Client: What is the target, and where on it does the binder sit? These are the sequences I have.
Target: MEEAWLQDPKAGWQVRFHKDQRTWGRETWVFVDTGKAMPDHLPLLKERYHLRRADARVLWEGLMAKGWLKTGPAWGVYAEP
Starting binder, the first template: MSEEERAEIRELMRRALTAMERVARRQAERSNLSPEEHERFFALMRKQFLATIEPILKKPPEEQIADLKEIIEFYR

Backbone model:
């Protein structure tokens, strides 16, 4: 699974959904990172959650319903632990 | 830069750091991350926070104040 991004069009915050590459067994887990790009600065990171795929999908759909927009990446993969 | 601006910037920086650290502590209870994963993410949060602060300090005082307030709001 590749990464996917949503942005709050009002506040300009971003959420990154990306698969935990160490997922094993029957369950797929997803990291969900919140952050914010700032003008003239590196992005800030706020939160990371580790969610089962189904729960991440519910969150994704909820954010879309609130008006968050699909975007390209807001920061580089180097912000990932 | 006036002494008043310098003092305001110093206080805003303290508040921004405190807010970031409070978010990190709150995260440990809700994130479903292992302690090791949490520590790695917090180290990255801190690194990016400090890297963001460095260029802000080169700006005119009014811009420093505005940017620091925005950071505080983000971590609220």
């Amino acid at each position: 699974m590749e990464e996917a991004w949503l942005q709050d069009p009002k506040a300009g915050w971003q959420v990154r959904f990306h698969k935990d590459q160490r997922t094993w067994g029957r369950e797929t887990w997803v990291f969900v990172d919140t952050g914010k790009a700032m003008p003239d600065h590196l992005p800030l990171l706020k939160e990371r959650y580790h969610l089962r795929r189904a729960d991440a999908r519910v969150l994704w759909e909820g954010l879309m319903a609130k008006g968050w927009l699909k975007t390209g990446p807001a920061w580089g993969v180097y912000a990932e632990p | 830069m006036s002494e008043e601006e310098r003092a305001e910037i110093r206080e805003l920086m303290r508040r921004a750091l405190t807010a970031m650290e409070r978010v990190a502590r709150r995260q440990a209870e809700r994130s479903n991350l292992s302690p090791e994963e949490h520590e790695r993410f917090f180290a990255l949060m801190r690194k990016q926070f400090l890297a963001t602060i460095e260029p802000i300090l080169k700006k005119p005082p009014e811009e420093q104040i505005a940017d620091l307030k925005e950071i505080i709001e983000f971590y609220r």

Consultant: The target is a DUF1651 domain-containing protein from Synechococcaceae, and DUF marks a domain of unknown function. The site combines strands, including target Trp13, Phe31 and Lys36 and the run Leu44 to His50, with loops around Asp20, Met38 to Pro43 and Trp75 to Pro81. It offers greasy side chains, many charges and some open backbone. The binder is a 76-residue minibinder with three helices. All structures and verdicts here are computed predictions; none has been measured in a laboratory.

Client: Start with L44I in helix 2 and F74L in helix 3. What happens?

Consultant: This mutant is a much poorer predicted binder, so the template stays. In the template, binder Leu44 packs against target Leu45, Ala79, Glu80 and Pro81. Binder Phe74 covers target Trp13, Gly35, Lys36, Leu44 and Lys46, and its backbone hydrogen-bonds to Lys46. The mutant has no reliably predicted placement, so its new contacts can't be read. Leucine is smaller than phenylalanine and probably fills less of that patch, but the two swaps aren't separated.

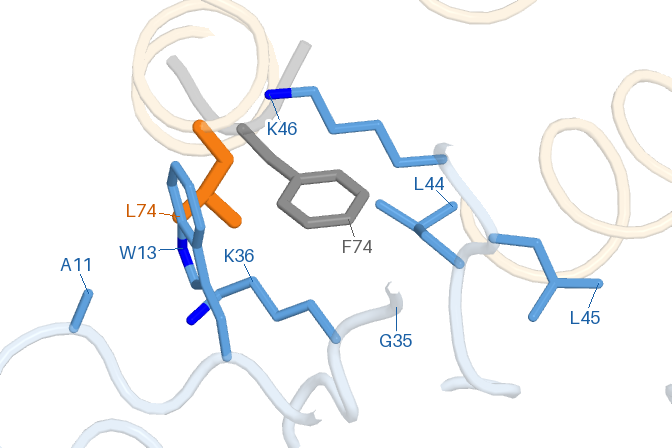
F74L, with the old side chain in gray, the new one in orange and target residues such as Trp13, Lys36 and Leu44 in blue, laid onto the earlier design's pose. Dashes in these pictures mark polar contacts in a single prediction; a bond that most other predictions lack is treated as absent in the text.

Client: Next, S31R in the loop after helix 1, with F49Y in helix 2?

Consultant: It is predicted to bind more weakly, and the template stands. Binder Ser31 pairs backbone to backbone with target His50; Arg31 instead reaches the backbone of Pro81. Binder Asn32 also loses its hold on His50, and Leu33 its packing on Phe31. Binder residue 49 has little contact either way. New bonds from binder Arg26 to target Glu47 and from Gln27 to the Lys46 backbone evidently don't compensate, perhaps because the bulky arginine disturbs the loop.

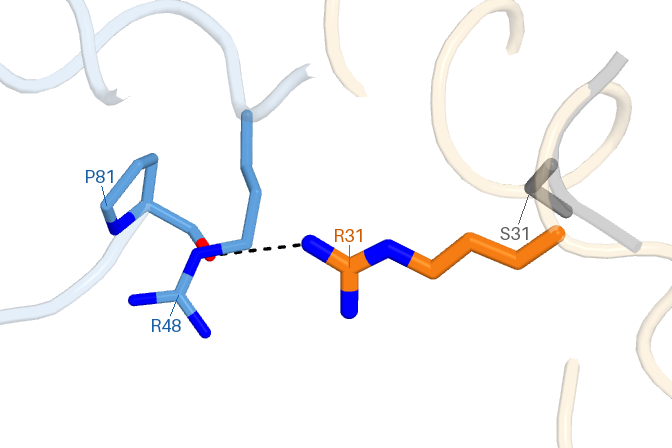
S31R beside target Arg48 and Pro81, with the old binder laid onto the new pose.

Client: What about L44N with F74Y?

Consultant: The prediction is much poorer, and the template is unchanged. These are the two greasy positions from the first mutant, and again no trustworthy pose emerges. Asparagine puts a polar group where binder Leu44 meets target Leu45 and Pro81, a likely cost. Tyrosine keeps the aromatic ring of Phe74 but adds a hydroxyl; its own share of the loss is unknown.

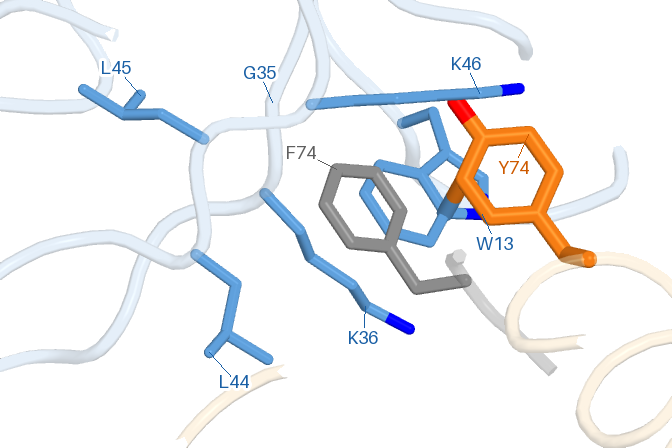
F74Y near target Trp13, Lys36, Leu44 and Lys46.

Client: And F49V with I56Y, both in helix 2?

Consultant: That mutant is also a much poorer predicted binder, so neither swap is kept. The contacts don't explain it: in the template, binder Phe49 only grazes target Leu44, and Ile56 has no steady contact. The mutant's own placement is too uncertain to interpret.

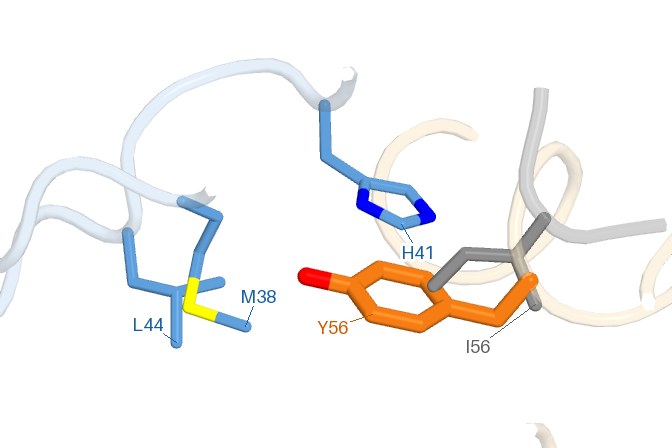
I56Y near target Met38, His41 and Leu44.

Client: Suppose I56Y comes with E37N instead?

Consultant: Predicted binding is again far weaker, and the template holds. Binder Glu37 forms a salt bridge with target Arg22 but also lies near Asp20, which carries the same charge. Asparagine removes both the attraction and the repulsion. No dependable pose shows what replaces them. I56Y is common to this mutant and the last, which makes it a suspect, but it is never tried alone.

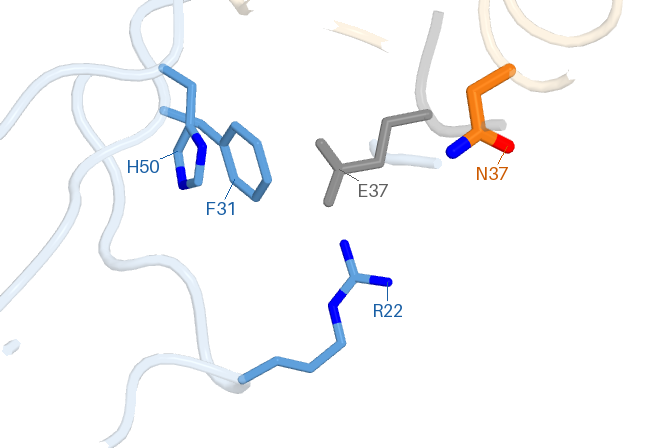
E37N near target Arg22, Phe31 and His50, laid onto the earlier design's pose.

Client: Now helix 3: D67Y and I71K?

Consultant: A much poorer predicted binder, so the template remains. Binder Asp67 has no steady contact, whereas Ile71 packs against target Leu44. Lysine would set a charge against that greasy leucine, a plausible cause, though the mutant has no confident placement to confirm it.

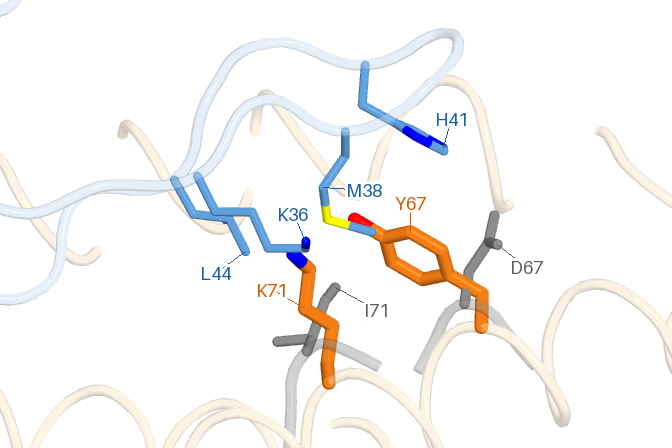
I71K and D67Y near target Lys36, Met38, His41 and Leu44, laid onto the earlier design's pose.

Client: How does S31W with T52S fare?

Consultant: It is predicted to bind far more weakly, and the template stays. Binder Ser31 has the backbone pairing with target His50. Thr52, in helix 2, packs on Met38 and Leu44, and its side chain bonds to the backbone of Leu42. Serine keeps a hydroxyl, so the large tryptophan in the loop looks the likelier problem, but the model finds no firm pose and the pair can't be split.

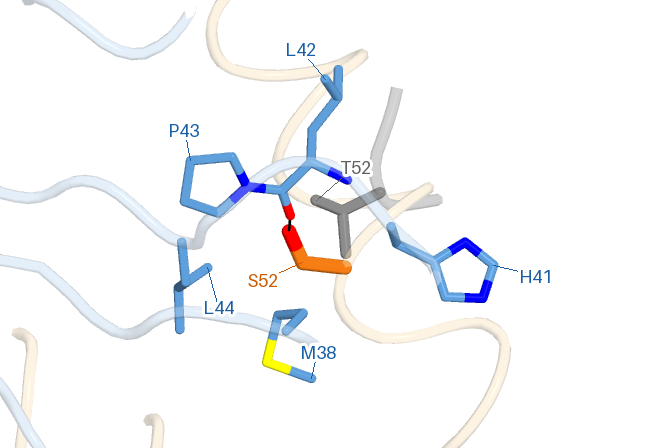
T52S near target Met38, His41, Leu42 and Leu44.

Client: Try F41W in helix 2 and D67A in helix 3.

Consultant: This mutant is a better predicted binder, and both swaps enter the template. Binder Phe41 packs on target Leu45, Lys46, Glu47, Arg48 and Pro81. Trp41 keeps all but Pro81 and adds Asp33, so its larger aromatic surface may help. Ala67 just touches His41. Binder Gln48 gains a bond to the Pro43 backbone, while Glu70 loses its salt bridge with Lys36. The gain belongs to the pair.

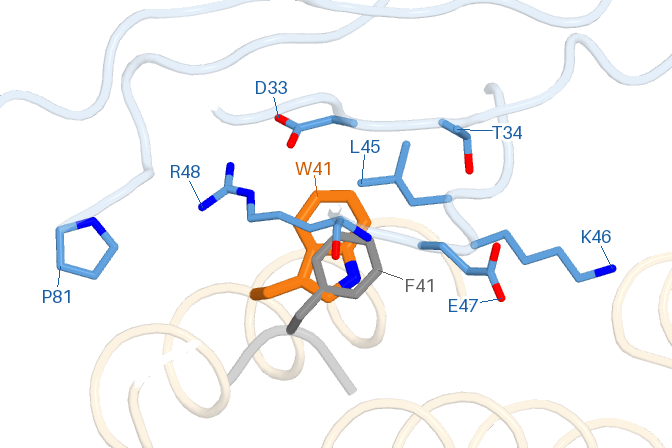
F41W near target Asp33, Leu45, Lys46, Glu47 and Arg48.

Client: On that template, what do K47G in helix 2 and E70K in helix 3 do?

Consultant: Predicted binding is essentially unchanged, and the template is kept as it was. Binder Lys47 only brushes target Ala79, and Gly47 touches nothing steadily. Glu70, its salt bridge already gone, grazes Met38 and Pro39; Lys70 still grazes Met38. With so little contact at stake, a level result is unsurprising.

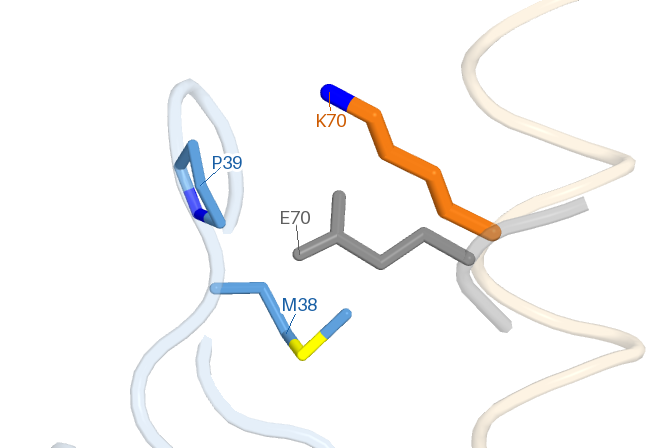
E70K near target Met38 and Pro39.

Client: Then Q27N in helix 1, with T52S again?

Consultant: It is predicted to bind more tightly, and both swaps join the template. Asn27 keeps the bond to target Arg48's backbone and the packing on Glu47, giving up only the packing on Arg48. Ser52 keeps its bond to the Leu42 backbone but loses packing on His41 and Leu44. Binder Asn32 gains a side-chain bond to the His50 backbone. The shorter side chains apparently preserve the key polar bonds. T52S is evidently tolerated here, which deepens the suspicion about S31W earlier, though the templates differ.

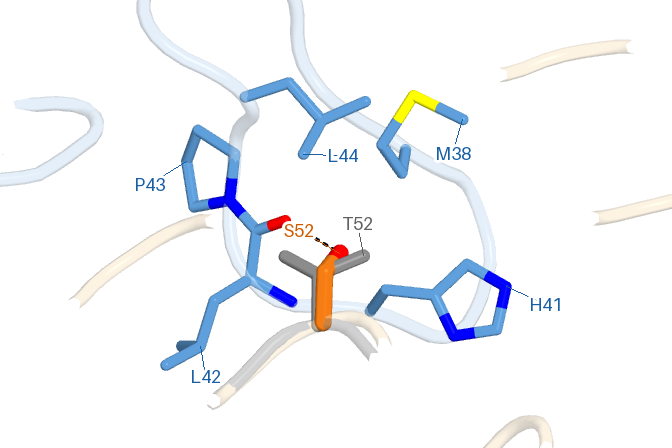
T52S near target His41, Leu42, Pro43 and Leu44.

Client: What of V23S in helix 1 and E37Q in helix 2?

Consultant: Another better predicted binder, and both are carried forward. Binder Val23 packs on target Lys46, while Ser23 scarcely meets it. In this template Glu37 packs on Phe31 and forms a salt bridge with Arg48. Gln37 keeps Phe31, gives up the salt bridge and hydrogen-bonds to Asp20. Losing a negative charge near Asp20 may be the benefit, but V23S could contribute too.

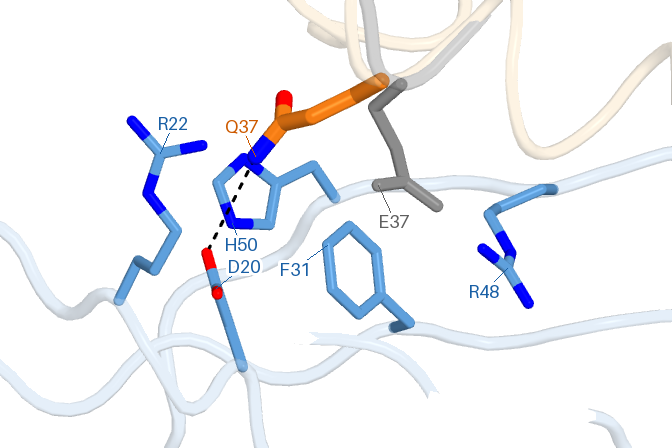
E37Q near target Asp20, Phe31 and Arg48.

Client: Would Q37F with R40E, both in helix 2, go further?

Consultant: No, it is a poorer predicted binder, and the template stands. Phe37 packs on target Arg22, Phe31 and His50 but can't replace the hydrogen bond to Asp20. Glu40 forms a salt bridge with Arg22, where Arg40 only grazed Pro81. Meanwhile binder Ser31 and Asn32 lose their bonds to His50. Those polar losses probably outweigh the added contacts.

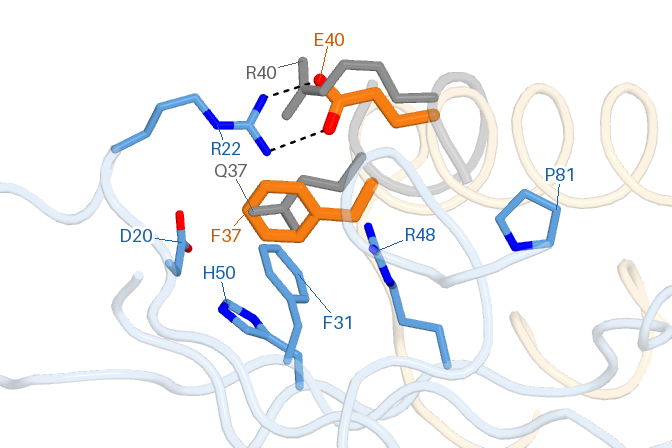
Q37F and R40E near target Asp20, Arg22, Phe31 and His50.

Client: Q48R and A51K, also in helix 2?

Consultant: Predicted binding weakens, so the template is retained. Arg48 on the binder still packs on target Leu45 but loses Gln48's bond to the Pro43 backbone. Lys51 packs on Leu42, which Ala51 hardly touched, while binder Ser52 loses its own packing there. The missing bond is a reasonable explanation, not a proven one.

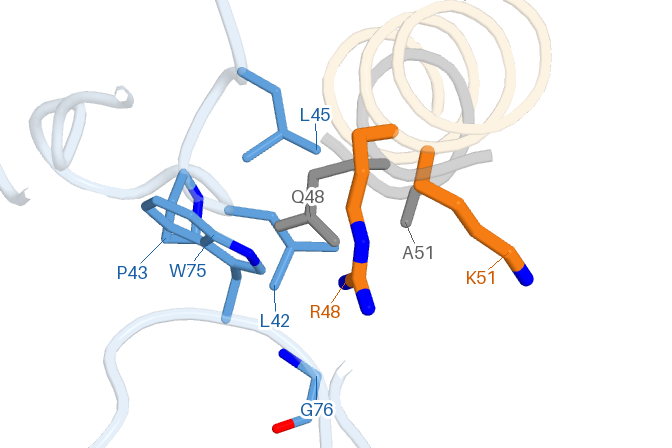
Q48R and A51K near target Leu42, Pro43 and Leu45.

Client: M45K in helix 2, with F74D in helix 3?

Consultant: Much poorer in prediction; the template is unchanged. Binder Met45 packs on target Leu45 and Lys46, and Phe74 on Trp13, Lys36, Leu44 and Lys46. Both swaps put charge where greasy side chains sit, and Lys45 would also face the like-charged Lys46. That probably hurts, but no confident pose survives to show how.

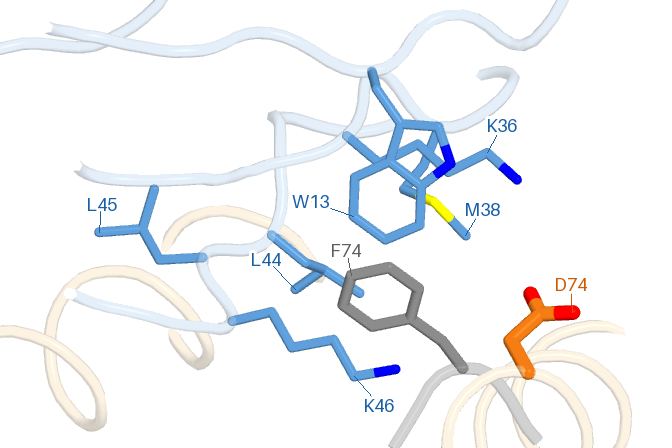
F74D near target Trp13, Lys36, Leu44 and Lys46, laid onto the earlier design's pose.

Client: And Q37F with F74V?

Consultant: This one is predicted to bind more weakly, and the template stays. Phe37 again lacks the bond to target Asp20. Val74 retains the backbone bond to Lys46 and packing on Lys36 and Leu44, but loses Trp13 and the packing on Lys46, as its smaller size would suggest. A new salt bridge from binder Lys59 to Asp40 doesn't rescue it.

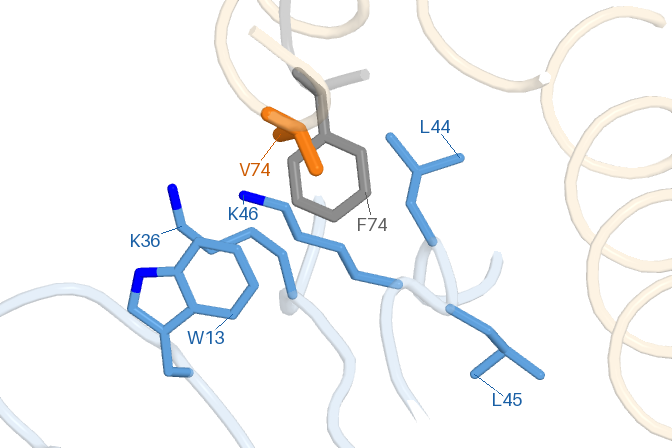
F74V near target Trp13, Lys36, Leu44 and Lys46.

Client: K47L with A51W, in helix 2?

Consultant: The two are on a par in prediction, so the template is kept. Leu47 makes no steady contact, and Trp51, despite its size, only skims target Leu42 and Tyr78. Bulk that finds little to pack on would be expected to add little.

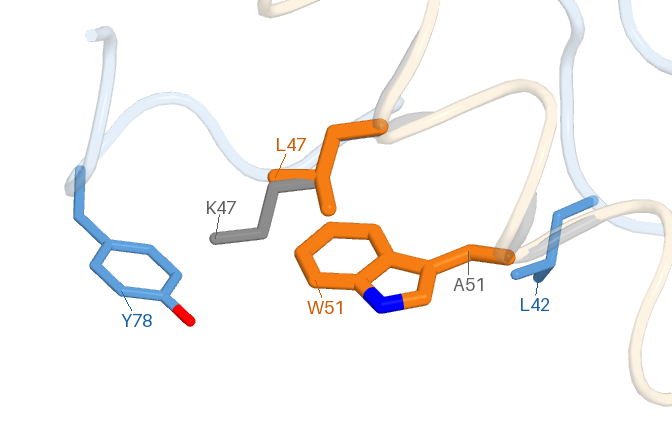
A51W and K47L near target Leu42 and Tyr78.

Client: S23R in helix 1 and R40W in helix 2?

Consultant: The mutant is a poorer predicted binder, and the template remains. Arg23 forms a salt bridge with target Glu47 but sits near like-charged Lys46. Trp40 packs on Arg48, Tyr78, Glu80 and Pro81 and bonds to the Ala79 backbone. Yet binder Ser31 and Asn32 each lose a bond to His50, which may cost more than the new contacts return.

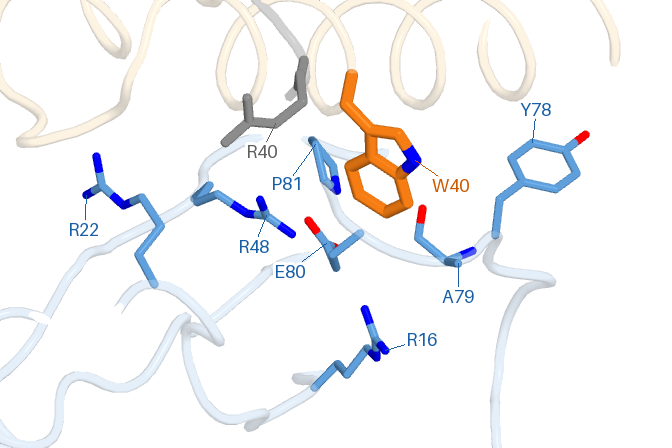
R40W near target Arg48, Tyr78, Ala79, Glu80 and Pro81.

Client: Which design stands at the end?

Consultant: The template carrying V23S, Q27N, E37Q, F41W, T52S and D67A is the best overall, and a much better predicted binder than the start.
Final binder: MSEEERAEIRELMRRALTAMERSARRNAERSNLSPEQHERWFALMRKQFLASIEPILKKPPEEQIAALKEIIEFYR

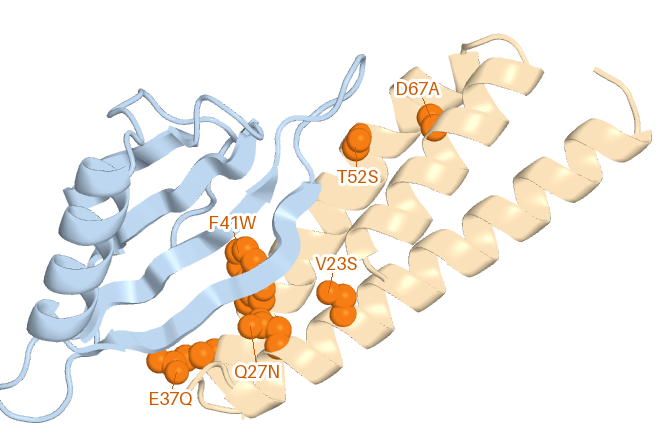
The whole final complex, with the target in pale blue, the binder in pale orange and the side chains that differ from the start as orange spheres.

Client: So what does this target want from a binder?

Consultant: The predictions favor a greasy core against target Trp13, Leu44, Leu45 and the Lys46 side chain, supplied by binder Leu44, Met45, Ile71, Phe74 and Tyr75. Phe74 looks hardest to replace: leucine, tyrosine, aspartate and valine all do worse, though always alongside another swap. At position 41, a broad aromatic is favored, with tryptophan in the best design.

Around that core, they favor modest polar side chains that bond to the target: Asn27 to the Arg48 backbone, Gln37 to Asp20, Gln48 to the Pro43 backbone and Ser52 to the Leu42 backbone. The loop at Ser31 and Asn32 should stay free to bond with His50; both bulky replacements at 31 come out worse, again in pairs.

What to avoid, on these predictions, is charge in the greasy core, phenylalanine at 37, and new contacts bought by giving up the His50 bonds. Positions 47 and 70 seem tolerant and offer little to gain. Since every mutant here pairs two swaps, single-swap tests would be needed to assign credit or blame firmly.